# Antibody Fv against a bacterial acyl-CoA thioester hydrolase

Target, acyl-CoA thioester hydrolase: MKKHSTTLRVRYAETDQMGVVYHGNYAQYFEIGRTEWLRSMGVTYKYMEKTGIMLPVISLICNFKKSALYDDVLTVTTQLRKTPSVKIEFEYEITNQNQELICTGSTILAFINKEINKPTRCPKYILEKLEL

Starting Fv, numbered sequentially along each chain: VH: EVQLQQSGPELVQPGASVKISCKTSGYNFTGKYMHWVKQSHGKSLEWIGGIDPNDGRTSYKQSFKDKATLTVDKSSSTAYMELNSLTSEDSAVYYCATEDLDYWGQGTLVTVSA VL: DILLTQSPAILSVSPGERVSFSCRASQSVVSFLHWFQQRINGSPRLLIEYADDLASGIPSRFSGSGSGTDFTLTINSVESEDIADYYCQQNLIEPLTFGSGTKLEIK

A model of the two together, with the target as the first chain:
């Protein structure tokens, strides 16, 4: 299954009073990872939403290993767990500039038809781009 | 017409292994996740795990991680489950089912004799 | 793991009566709750998916409702062919889990 890596630099506003990245920001780093993963496949959230498909997160797991600090360069590596159906499931691995493991996690998102507010299958155009 | 044909009943001794097959037809085998489910006599259904036939990735319920091994053969559109180190607690009917649990095999009875 | 609690364990009704099956989840499954029928010696049969969507080929006397943690399967007018065990099942989060089942008996 295709992996995609993207980098980000930790900003001062993302750190808490203890001088480390506030744990809630790791979910946003995961979002960056999956958004860039989709973009690398030629898919954007904006286009999906324009065609009436929403992709809300329905489950999030974070496993914290080591704190990230202001000005660290983090690499978010994103991979699919399995072929999408009504759900799309991502796994994440975040490492710092020294290749130390910072955080792992996963998200489950559901494809929702916006007009009827019901689960729907992954759009065919996305499934076609995943075919090897 | 979608069909899942499972291998026949197994009578086995404690400590042995068994491999159950689930031959599929009537749909794109690699396009759908495959689930395996256990049902002990008179009891509810218990999910064992599943496999993505596209790349062979598996997921298992924790209690089955050291008990069951799921594999696929893309060329024959067949899924397999191997159960090892059998005990009387493994005596059950085992089902394969498609991703949405909308198509099920007929079930395979495994009986572990004392 | 998400525990699904079904009640009652046994329902005994007369033909033509309305019957309801209850399923409660230990945490929200949103609408990822499905209902199955299993007749004696049969494989499970999908009845309702996503809480309230009738599966293909299922008679309209079956319906589902609920969201979050509380779900109901209803048979509007029970027929003799409905004698079976009924299970709820969630597929929001692995491991997939099933309820303990409710047996429907016809008097």
């Amino acid at each position: 299954m295709k992996k995609h890596s993207t980098t980000l630099r930790v900003r001062y506003a993302e750190t808490d009073q203890m001088g480390v990245v506030y744990h809630g920001n790791y979910a946003q780093y995961f979002e960056i990872g999956r958004t860039e993963w989709l973009r690398s496949m030629g898919v954007t959230y904006k286009y999906m939403e324009k065609t009436g498909i929403m992709l809300p997160v329905i489950s999030l797991i974070c496993n914290f290993k080591k704190s990230a600090l202001y000005d660290d360069v983090l690499t978010v590596t994103t991979q699919l767990r399995k072929t999408p159906s009504v759900k799309i499931e991502f796994e994440y691995e975040i490492t710092n500039q020294n290749q130390e493991l910072i955080c792992t996690g996963s998200t489950i998102l559901a494809f929702i038809n916006k007009e009827i507010n019901k689960p729907t299958r992954c759009p065919k155009y996305i499934l076609e781009k995943l075919e090897l | 017409e979608v069909q899942l044909q499972q291998s026949g009943p197994e009578l086995v001794q404690p400590g042995a292994s068994v491999k159950i097959s689930c031959k599929t037809s009537g749909y794109n085998f690699t396009g759908k996740y495959m689930h395996w489910v256990k049902q002990s006599h008179g009891k509810s259904l218990e999910w064992i795990g599943g496999i993505d036939p596209n790349d062979g990735r598996t997921s298992y319920k924790q209690s089955f991680k050291d008990k069951a091994t799921l594999t696929v053969d893309k060329s024959s559109s067949t899924a397999y489950m191997e159960l090892n180190s059998l005990t009387s607690e493994d005596s059950a009917v085992y089902y394969c089912a498609t991703e949405d649990l909308d198509y099920w095999g007929q079930g395979t009875l495994v009986t572990v004799s004392a | 793991d998400i525990l699904l609690t079904q009640s009652p364990a046994i329902l005994s009704v007369s033909p033509g009566e309305r019957v309801s099956f209850s399923c409660r989840a230990s945490q929200s499954v949103v609408s990822f709750l499905h209902w199955f029928q299993q007749r004696i010696n049969g494989s499970p049969r999908l009845l309702i998916e996503y809480a309230d969507d009738l599966a293909s080929g299922i008679p309209s006397r079956f319906s589902g409702s609920g969201s979050g943690t509380d779900f109901t399967l209803t048979i509007n007018s029970v027929e003799s062919e409905d004698i079976a065990d009924y299970y709820c099942q969630q597929n929001l989060i692995e491991p997939l889990t099933f309820g303990s089942g409710t047996k429907l008996e016809i008097k």

All structures and outcomes here were computed as predictions, and none was measured.

## The target surface from Arg81 to Lys87

The first mutant changed heavy asparagine 54 to histidine, arginine 57 to lysine and glutamate 99 to aspartate. In CDR-H2, Asn54 had grazed target Met1 and Thr83, and Arg57 had hydrogen-bonded to the backbone of target Leu80 and Arg81. Glu99, in CDR-H3, had hydrogen-bonded to target Ser85. The mutant was predicted to bind more avidly than the start and became the running best. Heavy His54 rested against target Leu132, Lys57 only brushed target Arg81, and Asp99 formed a salt bridge with target Arg121. The new packing and charge pair may have outweighed the lost hydrogen bonds, though no replacement was isolated.

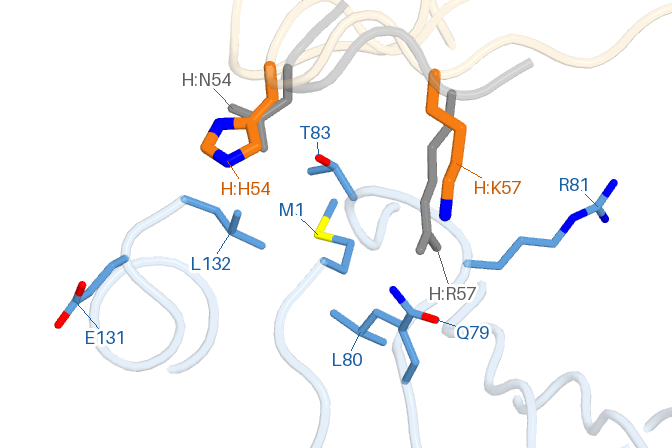
Heavy arginine 57 to lysine and asparagine 54 to histidine near target Met1, Arg81, Thr83 and Leu132, with old side chains gray, new ones orange and target residues blue. Dashes in these pictures mark polar contacts in a single prediction; the discussion ignores those that don't recur across predictions.

Next came light tyrosine 50 to tryptophan, asparagine 91 to phenylalanine and leucine 92 to glutamate. Tyr50, in CDR-L2, had lain against target Val86 and Pro119. Both CDR-L3 residues had hydrogen-bonded through their backbones to target Lys87, and Leu92 had also contacted target Ile58. Together these replacements strongly disfavored predicted binding. No reliable pose emerged; larger rings may have crowded the site, or a charge may have suited Ile58 poorly.

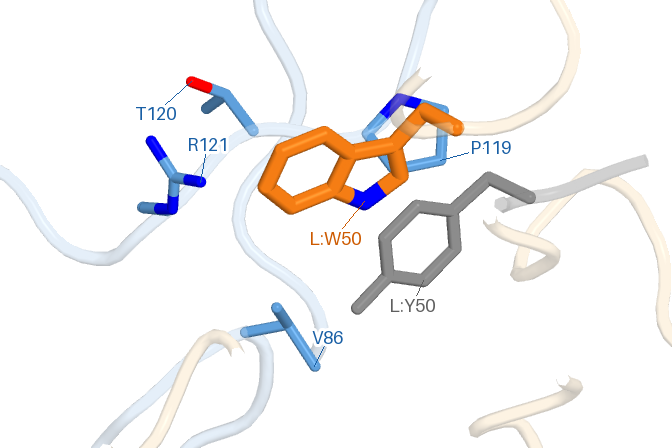
Light tyrosine 50 to tryptophan beside target Val86 and Pro119.

Heavy aspartate 52 to threonine altered a CDR-H2 residue that had hydrogen-bonded to both the side chain and backbone of target Thr83. We expected weaker binding than the running best's. Heavy Thr52 merely leaned on target Met1 and Thr83. New contacts elsewhere, including a hydrogen bond from heavy Ser59 to target Arg81, apparently could not replace a carboxylate accepting bonds at Thr83.

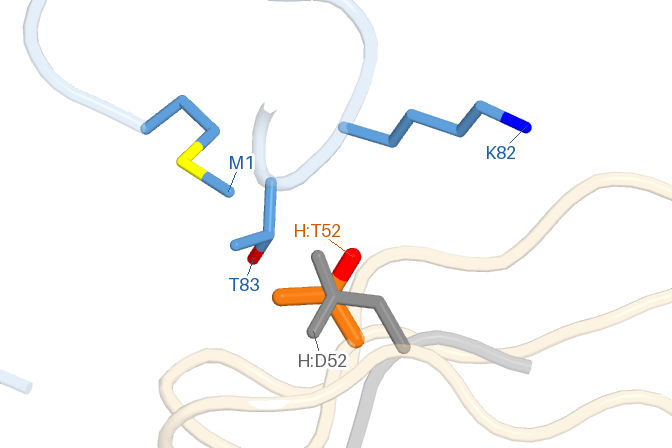
Heavy aspartate 52 to threonine with target Met1, Lys82 and Thr83.

Heavy aspartate 99 to histidine replaced a salt-bridge partner of target Arg121. This mutant was predicted to bind less avidly than the running best. Its pose was uncertain, but a mostly neutral ring would be a poorer match for arginine than a carboxylate.

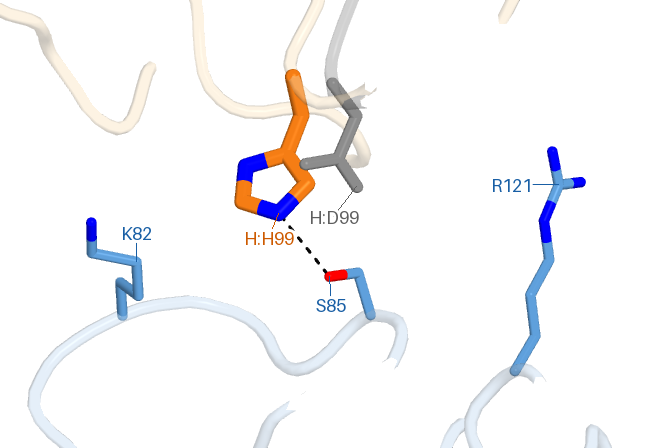
Heavy aspartate 99 to histidine near target Ser85 and Arg121.

Another mutant combined heavy glycine 31 to leucine, heavy tyrosine 33 to arginine and light phenylalanine 32 to tyrosine. In CDR-H1, Gly31 had skimmed target Thr83 and Tyr33 had lain along target Lys82. Phe32, in CDR-L1, had covered target Ile58, Val86, Lys87 and Ala110. The combination heavily disfavored binding in the prediction and gave no dependable pose. Arginine beside a lysine, or a hydroxyl in a greasy patch, could have been responsible.

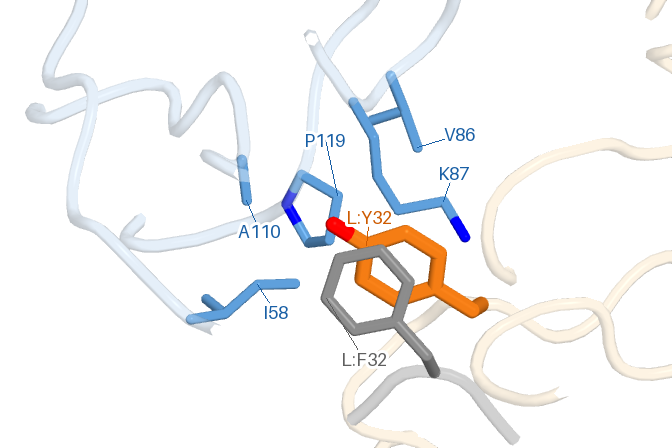
Light phenylalanine 32 to tyrosine among target Ile58, Val86, Lys87 and Ala110.

Light tyrosine 50 to leucine came with light asparagine 91 to isoleucine and isoleucine 93 to lysine. Tyr50 had spanned target Val86 and Pro119, while Asn91 had its backbone bond to target Lys87, which Ile93 hardly reached. Binding was expected to be weaker than the running best's. Light Leu50 kept Val86 but lost Pro119, Ile91 kept the backbone bond and added contact with Val86, and Lys93 stayed marginal. Despite gains elsewhere, losing the broad ring or placing lysine near Lys87 may have been costly.

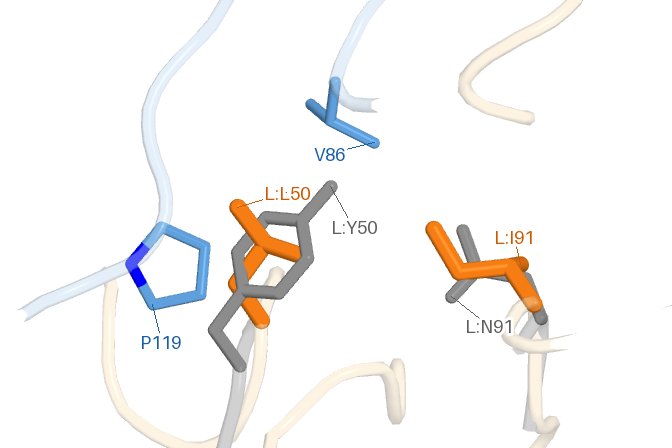
Light tyrosine 50 to leucine and asparagine 91 to isoleucine with target Val86 and Pro119.

## The target's Lys118 and Arg121

Light aspartate 53 to glutamate lengthened a CDR-L2 side chain that had formed a salt bridge with target Lys118. The mutant was predicted to bind about as well as the running best, which stayed in place. Light Glu53 only grazed target Lys118 and Pro119, suggesting that the bridge contributed little.

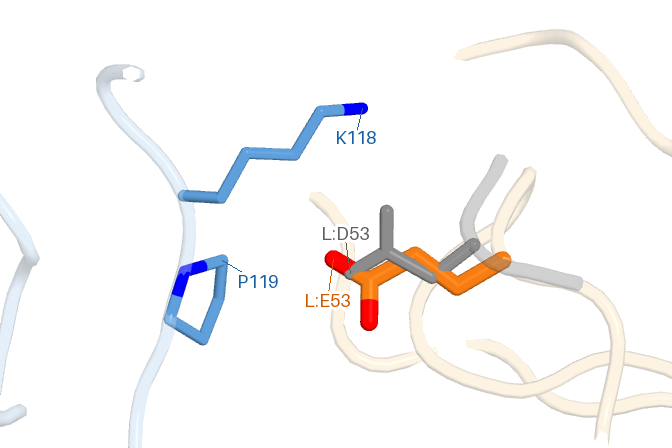
Light aspartate 53 to glutamate beside target Lys118 and Pro119.

Heavy histidine 54 to serine, heavy serine 59 to alanine and light aspartate 52 to glycine were tried together. His54 had rested on target Leu132, Ser59 had brushed target Arg81, and Asp52 had paired with target Lys118. The set had a neutral influence on predicted binding and was not kept. Heavy Ser54 hydrogen-bonded to target Thr83, Ala59 stayed peripheral, and light Gly52 made no lasting contact. The new bond may have offset the losses, or those contacts mattered little.

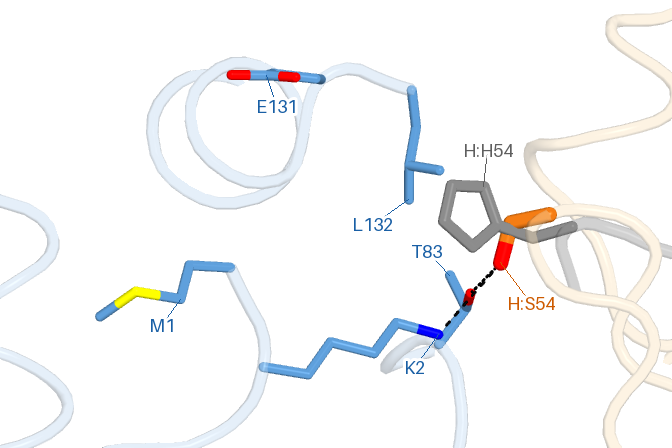
Heavy histidine 54 to serine near target Met1, Thr83 and Leu132.

The following mutant carried heavy lysine 32 to tyrosine, heavy lysine 57 to glutamate and light aspartate 53 to tryptophan. Lys32 had sat near the like charge of target Arg121, Lys57 had skimmed target Arg81, and Asp53 had bridged to target Lys118. We expected far weaker binding than the running best's. Without a trustworthy pose the cause stayed unclear, although two added aromatic rings may have been hard to accommodate.

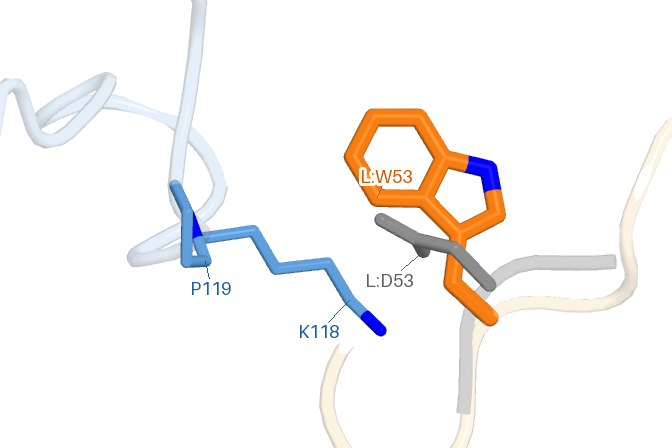
Light aspartate 53 to tryptophan beside target Lys118 and Pro119.

Heavy lysine 32 to arginine kept a positive charge in CDR-H1, where the lysine had faced target Arg121. This mutant was predicted to bind more avidly and became the running best. Heavy Arg32 still sat near Arg121, while heavy Ser59 gained a hydrogen bond to target Arg81 and light Phe32 lost contact with target Val86. These contacts did not clearly explain the gain.

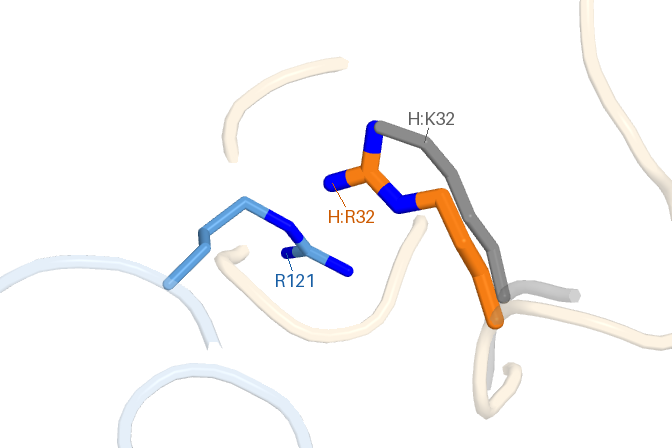
Heavy lysine 32 to arginine near target Arg121.

Heavy glycine 56 to glutamate was combined with heavy aspartate 99 to histidine and light aspartate 53 to glutamate. Gly56 had made no stable contact, whereas Asp99 and Asp53 had paired with target Arg121 and Lys118, respectively. These replacements strongly disfavored predicted binding and left the pose unresolved. Histidine at heavy 99 had already been unfavorable alone, and losing a flexible CDR-H2 glycine may have added strain.

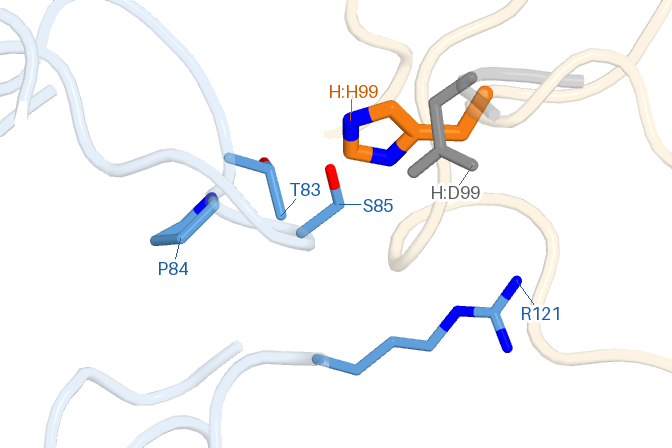
Heavy aspartate 99 to histidine near target Thr83, Ser85 and Arg121.

## The light-chain loops and their heavy-chain neighbors

Light phenylalanine 32 to arginine replaced a ring that had lain against target Ile58 and Lys87. Binding was expected to be far weaker than the running best's. No credible pose was found, but a positive charge probably suited neither the nonpolar isoleucine nor the neighboring lysine.

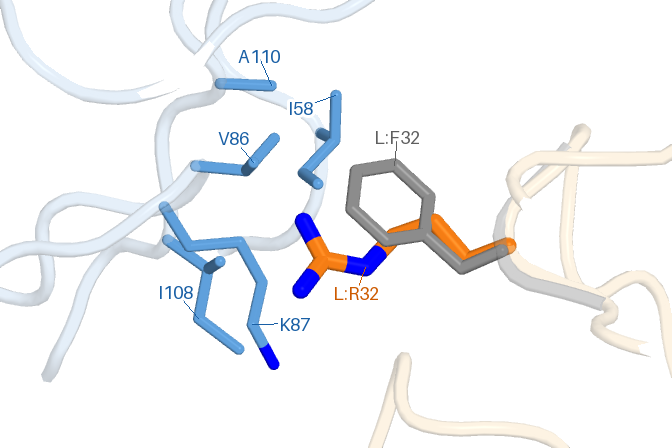
Light phenylalanine 32 to arginine, laid onto the earlier design's pose, with target Ile58, Val86 and Lys87.

Heavy aspartate 100 to valine came with light aspartate 53 to serine and light asparagine 91 to aspartate. Asp100, in CDR-H3, had formed a salt bridge with target Arg121, Asp53 another with target Lys118, and Asn91 a backbone bond with target Lys87. The mutant was predicted to bind more avidly and became the running best. Heavy Val100 lightly touched target Ser85, Val86 and Arg121, and light Ser53 grazed Lys118. Light Asp91 kept the backbone bond, and heavy Asp99 gained packing against Ser85. The two lost bridges were apparently dispensable, but no single replacement could be credited.

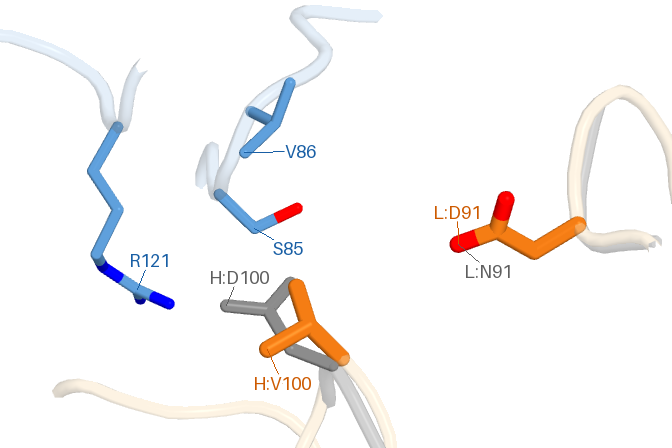
Heavy aspartate 100 to valine and light asparagine 91 to aspartate with target Ser85, Val86 and Arg121.

Heavy aspartate 52 to serine was joined by light tyrosine 50 to phenylalanine and light glutamate 94 to lysine. Asp52 had hydrogen-bonded to target Thr83, Tyr50 had covered target Val86 and Pro119, and Glu94, in CDR-L3, had bridged target Arg81 and Lys82. The trio sharply disfavored predicted binding, with no reliable pose. Reversing a charge beside two basic residues and removing the carboxylate at Thr83 were both plausible causes.

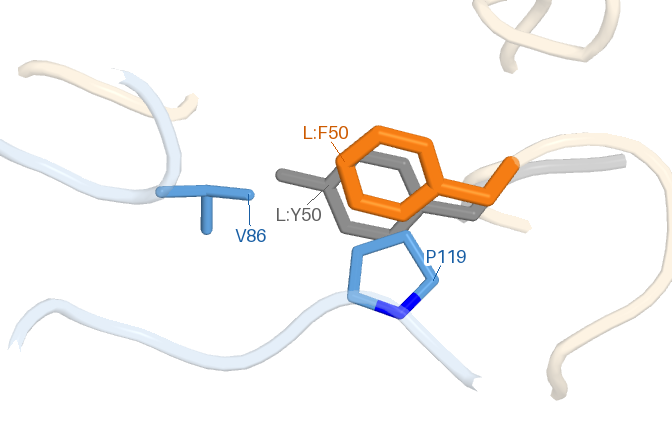
Light tyrosine 50 to phenylalanine, laid onto the earlier design's pose, with target Val86 and Pro119.

Light alanine 55 to valine changed a CDR-L2 residue with no consistent target contact. We expected binding on par with the running best's, and the replacement was not kept. The valine also stayed clear of the target, which likely explained the result.

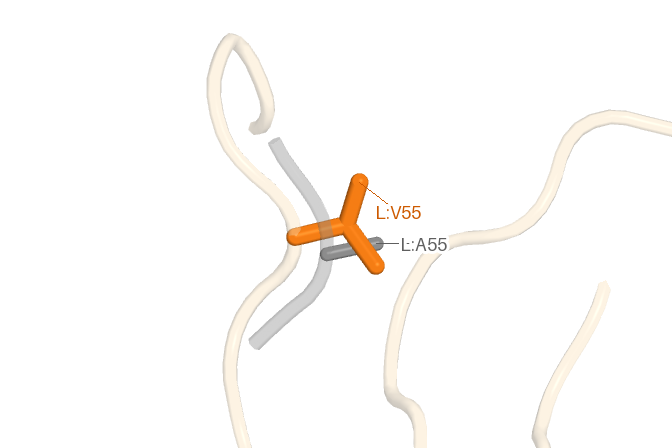
Light alanine 55 to valine, with no target residue close enough to draw.

## What the target favors

The best design overall carried heavy Arg32, His54, Lys57, Asp99 and Val100 with light Ser53 and Asp91. It was predicted to bind far better than the start, with moderate confidence in its interface.

Final design: VH: EVQLQQSGPELVQPGASVKISCKTSGYNFTGRYMHWVKQSHGKSLEWIGGIDPHDGKTSYKQSFKDKATLTVDKSSSTAYMELNSLTSEDSAVYYCATDVLDYWGQGTLVTVSA VL: DILLTQSPAILSVSPGERVSFSCRASQSVVSFLHWFQQRINGSPRLLIEYADSLASGIPSRFSGSGSGTDFTLTINSVESEDIADYYCQQDLIEPLTFGSGTKLEIK

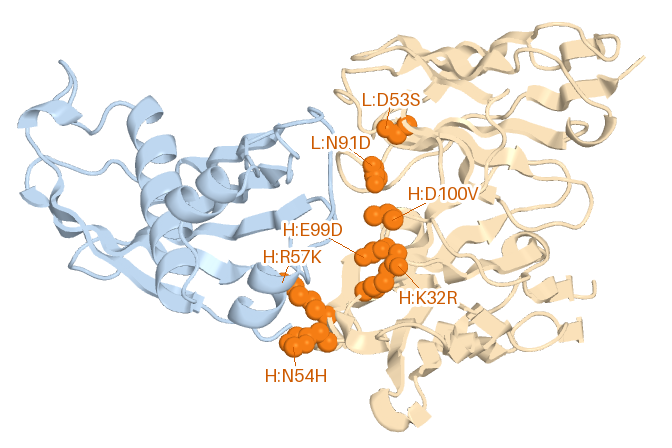
The final complex, with the target pale blue, the binder pale orange and side chains that differ from the start as orange spheres.

The predictions favored well-placed carboxylates: heavy Asp52 at target Thr83, heavy Asp99 at target Arg121 and, less directly tested, light Glu94 at target Arg81 and Lys82. They also favored keeping nonpolar cover, with light Phe32 and Leu92 on target Ile58, light Tyr50 across target Val86 and Pro119, and heavy Tyr33 along target Lys82. Only Phe32 among these four was tested alone.

Heavy 32 preferred arginine to lysine, for unclear reasons. Light 91 bonded to target Lys87 through its backbone with several different side chains. Not every salt bridge seemed needed, since designs gave up those from heavy 100, light 52 or light 53 without a net predicted loss.

The predictions argued against a positive charge at light 32 and against losing the carboxylate at heavy 52 or 99. More tentatively, they disfavored reversing the charge at light 94 and adding bulky rings at light 50, 53 or 91.